# Redesigning a nanobody against Immunity protein 8

Our target was Immunity protein 8, from Paenibacillaceae.

Target sequence: MLIHKKEDYILIKPSLKFLGVAFPPDSDDDFWVVLSAEIGEEGSKGVDVFYFNLTTPKRLMYVLQNQKAVFKRGLIIVDKYDYETAKKIIQDIILECKGETWHEVRSNIMKYCMSEYGD

Starting nanobody, numbered sequentially along the chain: EVQLVESGGGLVQAGGSLRLSCAASGFRVFVIVMDWYRQAPGKQRVVVASIDDDGDTDYSNSVKGRFTISRDNAKNTVYLQMNSLKPEDTAVYYCAAGAYGSRPGDPNYWGQGTQVTVSS

Computed backbone of the complex, before any changes:
């Protein structure tokens, strides 16, 4: 426990600096959007850009009528579109993505999403 | 500000080739579905090629084997390589962008289109 706590004190903590949406939802409960998240080190100004998938059961059922399965990295399913809810969900996800270097943090974040420079 | 700007259309003899380009801005082409549609005179606009966020491609039966969709993520650009062109390929070609799971024929954004004319 103490060693784990010491690593937490020296670990880089990711922080969500900005969350955008390129294709706004066309309804509160039937959409699939890509969220662009600017995430950087807590206390620093630099960011990398990451992309999350957010959808609803209605849209997911429509997709499944046209294909056998959906495989998306870290697909987030919500009951309705709410920007503050989406923001909170992403903030909570990235809190688990600490690391000793930014490269390590970035690799942990990419388990849930895509980044500008790769999968 | 989302923009899609097509280029590369023109007049070509049957059997020839053209490459269409679609330069995108306001979003990244690798995170969404990008399509090429075409509209022949008096006809409905139909999808001919698609590339999804995983890079998986799909083609209509009328162009399969002759057309290739591809993308260049660094240039944020999608291409349609059109080979073995036939007079029936004559149409306005549109680049389109849509979220994953968008309904067929209803992408979120369209380009202005580029004319392709194939003479016999």

All the structures and effects on binding that follow were computed, and none was measured in a laboratory.

## CDR3 and CDR2 near the target's Tyr62 and Lys72

Introducing Arg103 to Ser into the binder's CDR3 decreased its predicted affinity. The arginine had rested against Tyr62, on a target helix, and serine hardly reached that ring, suggesting that length mattered here.

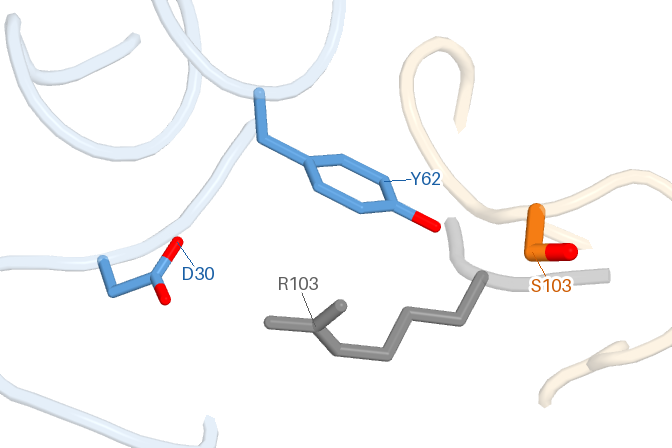
Arg103 to Ser, with the old side chain gray, the new one orange, and target Asp30 and Tyr62 blue. These views use one predicted model apiece and draw its polar contacts as dashes; the text follows the consensus of the predictions, so the two can differ.

In the CDR2 mutant Asp53 to Trp, predicted binding diminished. Tryptophan lay against the target's Asn53, Lys72 and Met114, but gave up a salt bridge to Lys72. The binder's Asp52 picked up a bridge to that lysine, apparently without making up the loss.

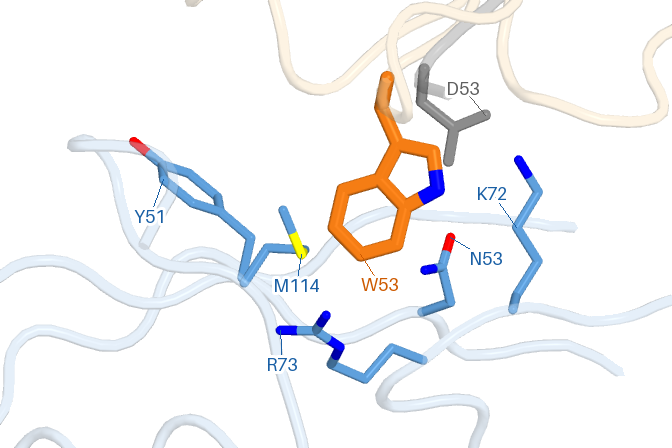
Asp53 to Trp, near target Asn53, Lys72 and Met114.

With Pro104 to Met in CDR3, the binder was predicted to underperform the incumbent, still our starting design. Both residues only grazed the target's Tyr62, so the contacts explained little. Perhaps the loop benefited from proline's rigidity.

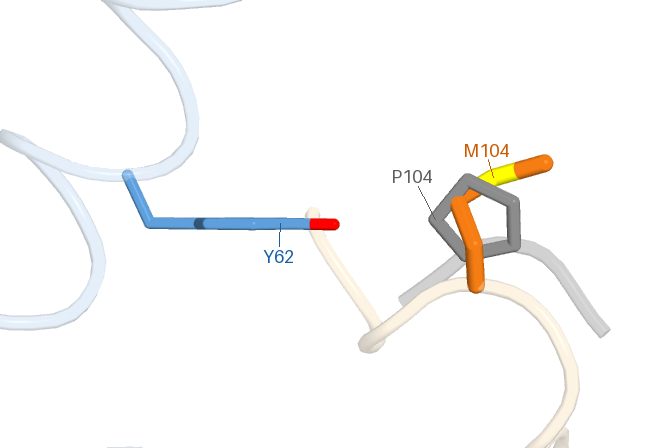
Pro104 to Met, beside target Tyr62.

## CDR1 and the target's strands and loops

Introducing Arg28 to Thr into CDR1 lowered the modelled affinity. Arginine had leaned on the target's Tyr51 and formed a salt bridge with its Glu116. The short, neutral threonine made no lasting contact, which probably accounted for the drop.

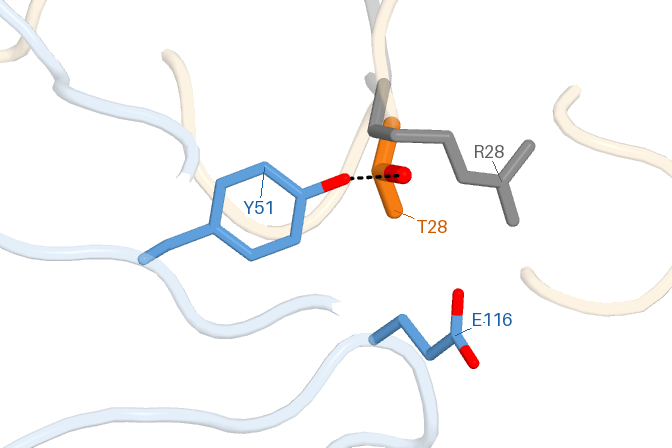
Arg28 to Thr, with target Tyr51 and Glu116.

In the mutant Ile32 to Leu, predicted binding was enhanced, and this became the incumbent. Both isomers touched the target's Phe23. Elsewhere, binder Ala99 gained contact with target Trp32, while binder Phe27 left Phe23. Moving the side chain's branch away from the backbone may have let the loops settle differently.

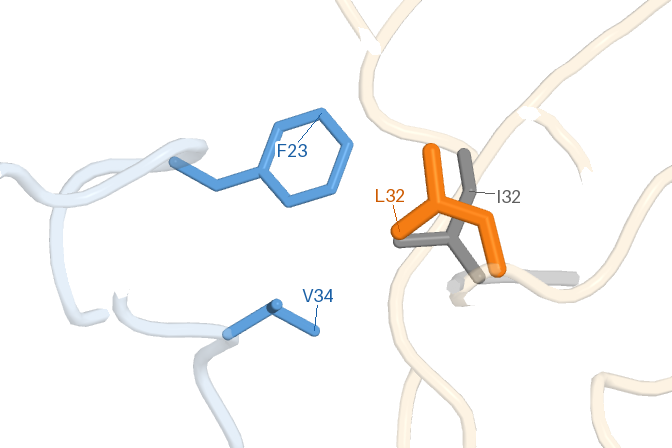
Ile32 to Leu, near target Phe23 and Val34.

With Phe30 to Leu in place, the binder roughly matched the incumbent in the predictions, and Phe30 stayed. The ring had covered the target's Tyr51, Met114, Ser115 and Glu116, whereas leucine met Tyr117 and Gly118. This patch seemed to accept either hydrophobic residue.

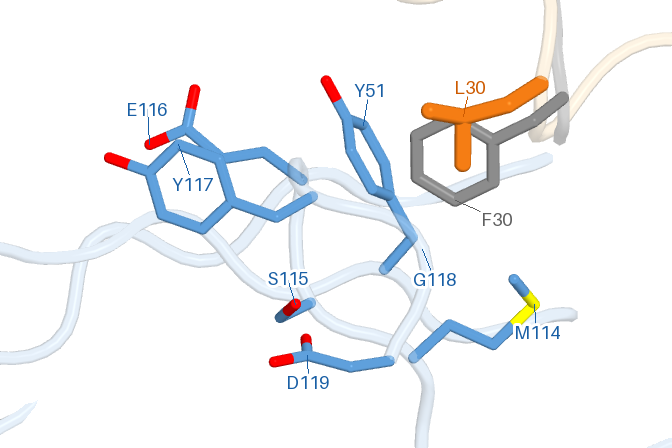
Phe30 to Leu, with target Tyr51 and the stretch from Met114 through Asp119.

## Aromatic residues facing the target's Trp32 and Ala22

Introducing Tyr100 to Gln into CDR3 reduced the predicted affinity. Tyrosine had pressed against the target's Trp32 and Lys72 and hydrogen bonded to its Gln67. Glutamine still touched Trp32 and bonded to Lys72 instead, but probably could not replace the ring's broad surface.

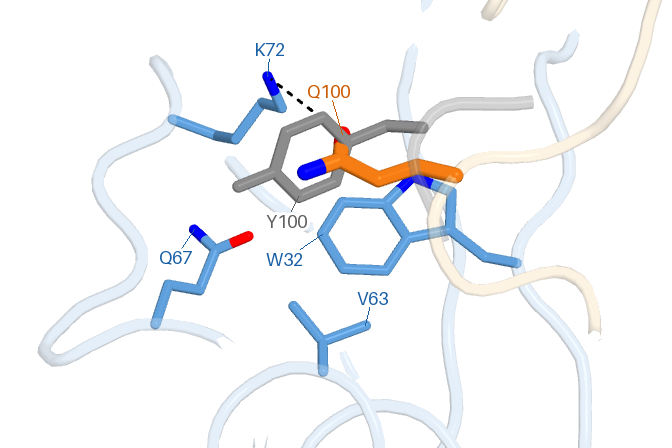
Tyr100 to Gln, near target Trp32, Gln67 and Lys72.

In the CDR1 mutant Phe27 to Tyr, computed binding improved, and the mutation was kept. Phenylalanine had been left with no consistent partner. Tyrosine nestled among the target's Ala22, Val34, Ser36 and Tyr51, hydrogen bonding to Ser36 and the Ala22 backbone. Its hydroxyl plausibly anchored the ring at a site offering both polar and nonpolar partners.

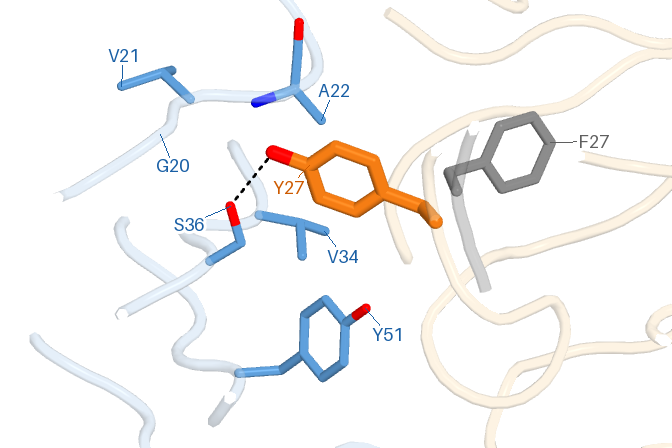
Phe27 to Tyr, among target Ala22, Val34, Ser36 and Tyr51.

With Tyr109 to Val at the end of CDR3, the binder was predicted to outperform the incumbent, and replaced it. Valine kept contact with the target's Phe23 but surrendered a hydrogen bond to its Ala22. The binder's framework Val2 now bonded to Ala22, backbone to backbone, and binder Tyr27 bonded to the backbone of target Gly20. The smaller residue may have made room for its neighbours.

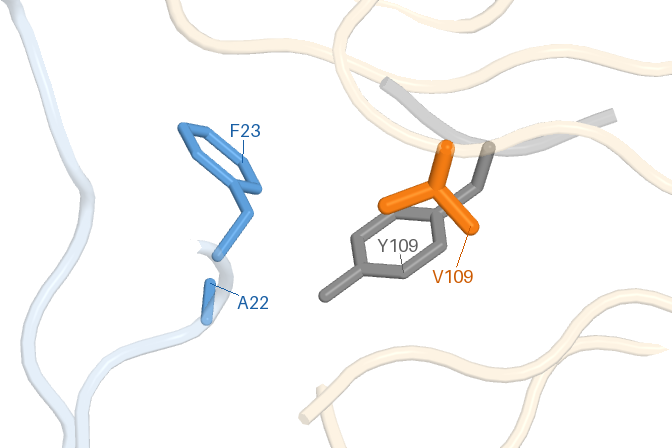
Tyr109 to Val, beside target Ala22 and Phe23.

## Polar contacts of CDR3 and CDR1

Introducing Arg103 to Ser into this newer background decreased the expected affinity. Here arginine touched the target's Tyr62 and formed a salt bridge with its Asp30, though it sat near the like charge of target Arg59. Serine merely brushed Arg59, and the lost attractions apparently outweighed any relief from repulsion.

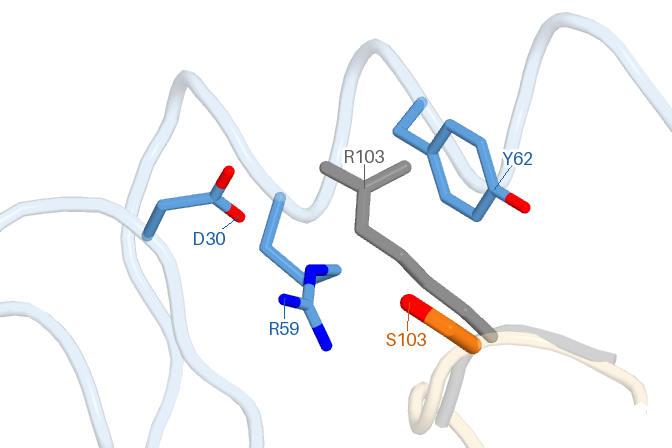
Arg103 to Ser, with target Asp30, Arg59 and Tyr62.

In the mutant Tyr27 to Phe, predicted binding diminished sharply. Tyrosine had been hydrogen bonding to the target's Ser36 and the backbone of Gly20, Val21 and Ala22. Phenylalanine lost all of these and lay against target Phe23 instead. Since the two residues differ only by a hydroxyl, this supported that group's role as an anchor.

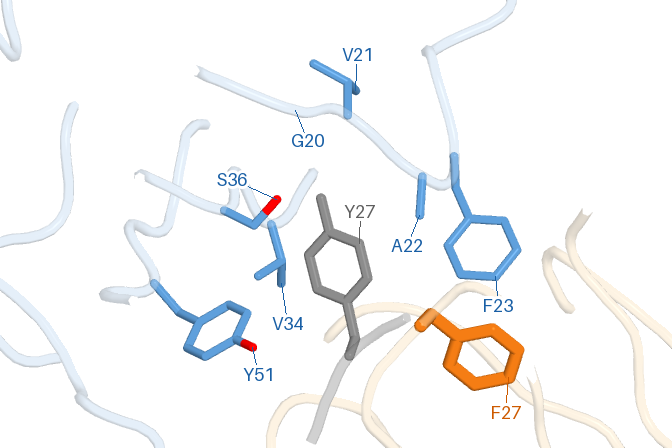
Tyr27 to Phe, near target Gly20, Val21, Ala22, Phe23 and Ser36.

With Arg28 to Leu in place, the modelled binder fell behind the incumbent. Leucine still touched the target's Tyr51 and Glu116, but the hydrogen bonds to Tyr51 and the Glu116 backbone disappeared. Packing alone seemed insufficient here.

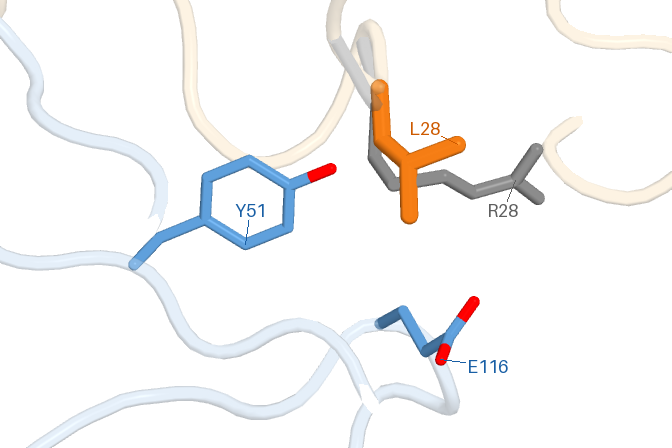
Arg28 to Leu, with target Tyr51 and Glu116.

## Around the target's Val63, Trp32 and Val34

Introducing Gly101 to Pro into CDR3 greatly decreased the predicted affinity. Glycine's backbone had hydrogen bonded to the target's Arg59. Proline traded that bond for contact with target Trp32 and Val63, and binder Asp54 lost its salt bridge to Lys72. The rigid ring may have forced an unfavorable loop shape.

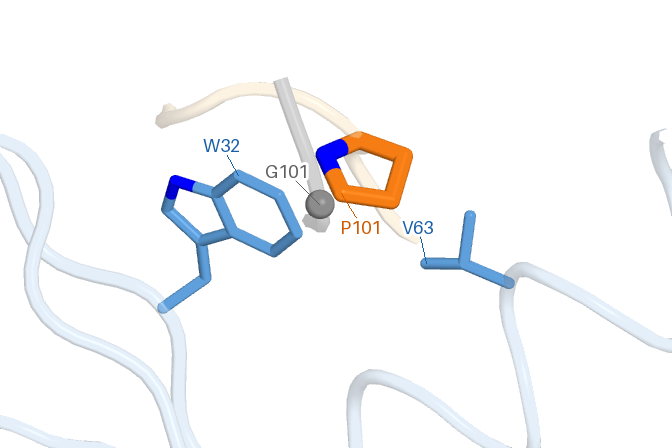
Gly101 to Pro, near target Trp32 and Val63.

In the mutant Leu32 to Val, computed binding fell steeply. Leucine by now rested on the target's Val34, whereas the shorter valine met Phe23. Binder Val2 and Tyr27 lost their hydrogen bonds to target Ala22 and Gly20, respectively. Like isoleucine, valine branches close to the backbone, which may have suited this site poorly.

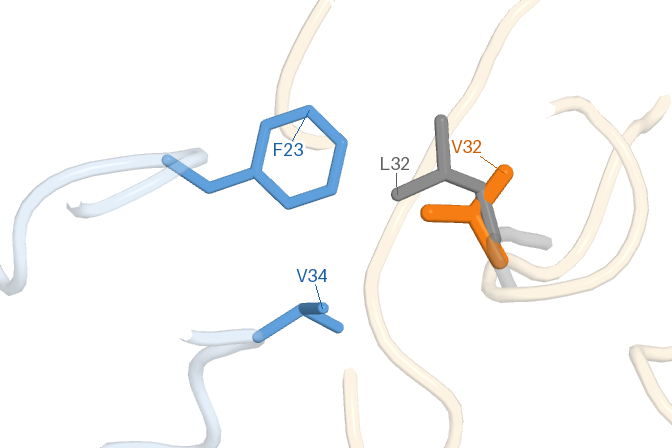
Leu32 to Val, with target Phe23 and Val34.

With Tyr100 to Phe in place, the binder was predicted to trail the incumbent. The ring stayed against the target's Trp32, Val70 and Lys72, but the hydrogen bond to Gln67 was gone. Together with the glutamine mutant, this suggested that both ring and hydroxyl contributed.

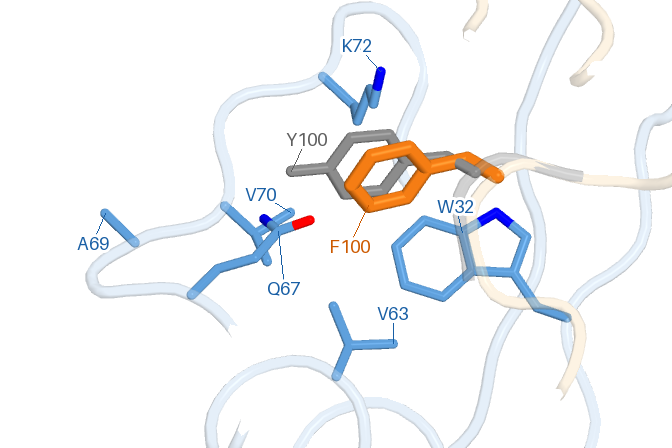
Tyr100 to Phe, among target Trp32, Gln67, Val70 and Lys72.

Introducing Leu32 to Tyr lowered the modelled affinity substantially. Tyrosine kept contact with the target's Val34 and added Phe23, yet the bonds from binder Val2 to Ala22 and from binder Tyr27 to Gly20 were again lost. The larger ring may have displaced its neighbours.

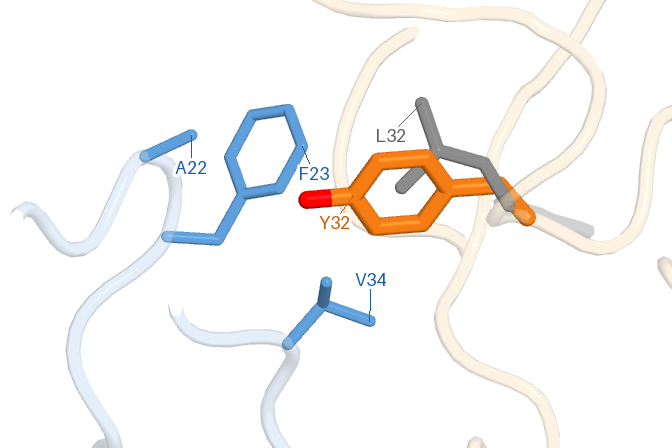
Leu32 to Tyr, near target Ala22, Phe23 and Val34.

## Beside the target's Arg59 and Lys72

In the mutant Gly101 to Glu, predicted binding was much diminished. Glutamate touched the target's Val63 and lost the backbone bond to Arg59, although binder Asp106 gained a salt bridge to that arginine. As with proline, adding a side chain seemed to disturb the loop's fit.

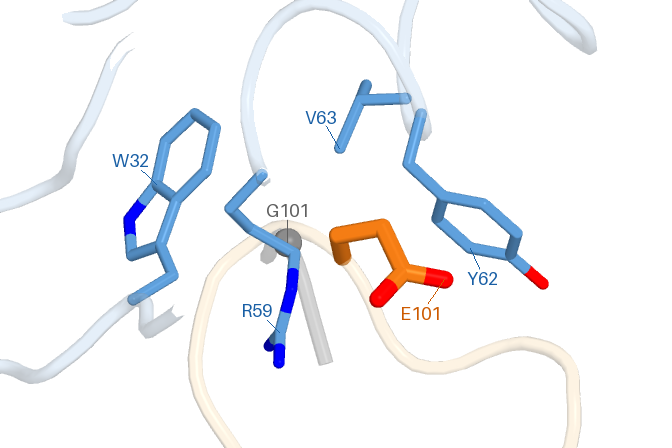
Gly101 to Glu, with target Trp32, Arg59, Tyr62 and Val63.

With Asp53 to Ala in place, the binder was predicted to fall far short of the incumbent. Alanine scarcely reached the target's Lys72 and could form no salt bridge. Both a small and a large neutral replacement had now fared worse, pointing to the value of the negative charge.

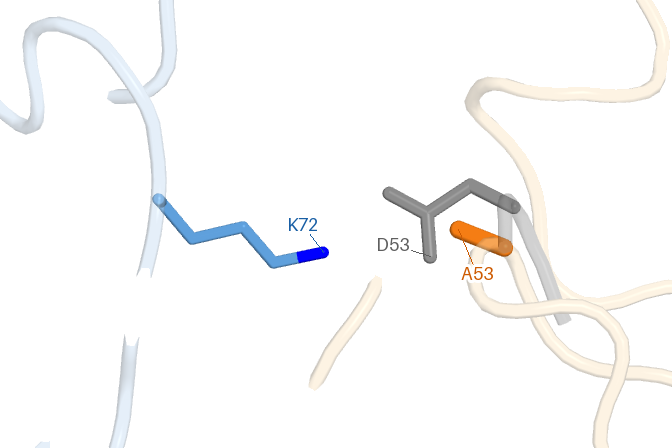
Asp53 to Ala, beside target Lys72.

## The whole interface

The best design carried Phe27 to Tyr, Ile32 to Leu and Tyr109 to Val. It was predicted to bind far better than the starting nanobody, with a confidently modelled interface.

Final sequence: EVQLVESGGGLVQAGGSLRLSCAASGYRVFVLVMDWYRQAPGKQRVVVASIDDDGDTDYSNSVKGRFTISRDNAKNTVYLQMNSLKPEDTAVYYCAAGAYGSRPGDPNVWGQGTQVTVSS

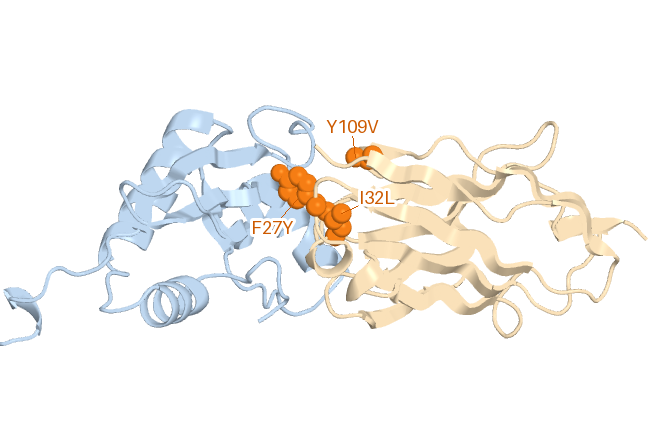
The final complex, with the target pale blue, the binder pale orange and the mutated side chains as orange spheres.

So what did this target want from a binder? In CDR1, the predictions favored tyrosine at 27, bonding to target Ser36 and the nearby backbone, and arginine at 28, reaching Tyr51 and Glu116. They preferred leucine at 32 to isoleucine, valine or tyrosine, while position 30 accepted phenylalanine or leucine.

In CDR2, they favored an acidic residue at 53, facing target Lys72. In CDR3, they favored tyrosine at 100, glycine at 101, a long, positive arginine at 103, proline at 104 and a compact valine at 109.

They argued against removing the hydroxyl at 27 or 100, neutralizing 28, 53 or 103, or adding a side chain at 101, even where the replacement offered new packing.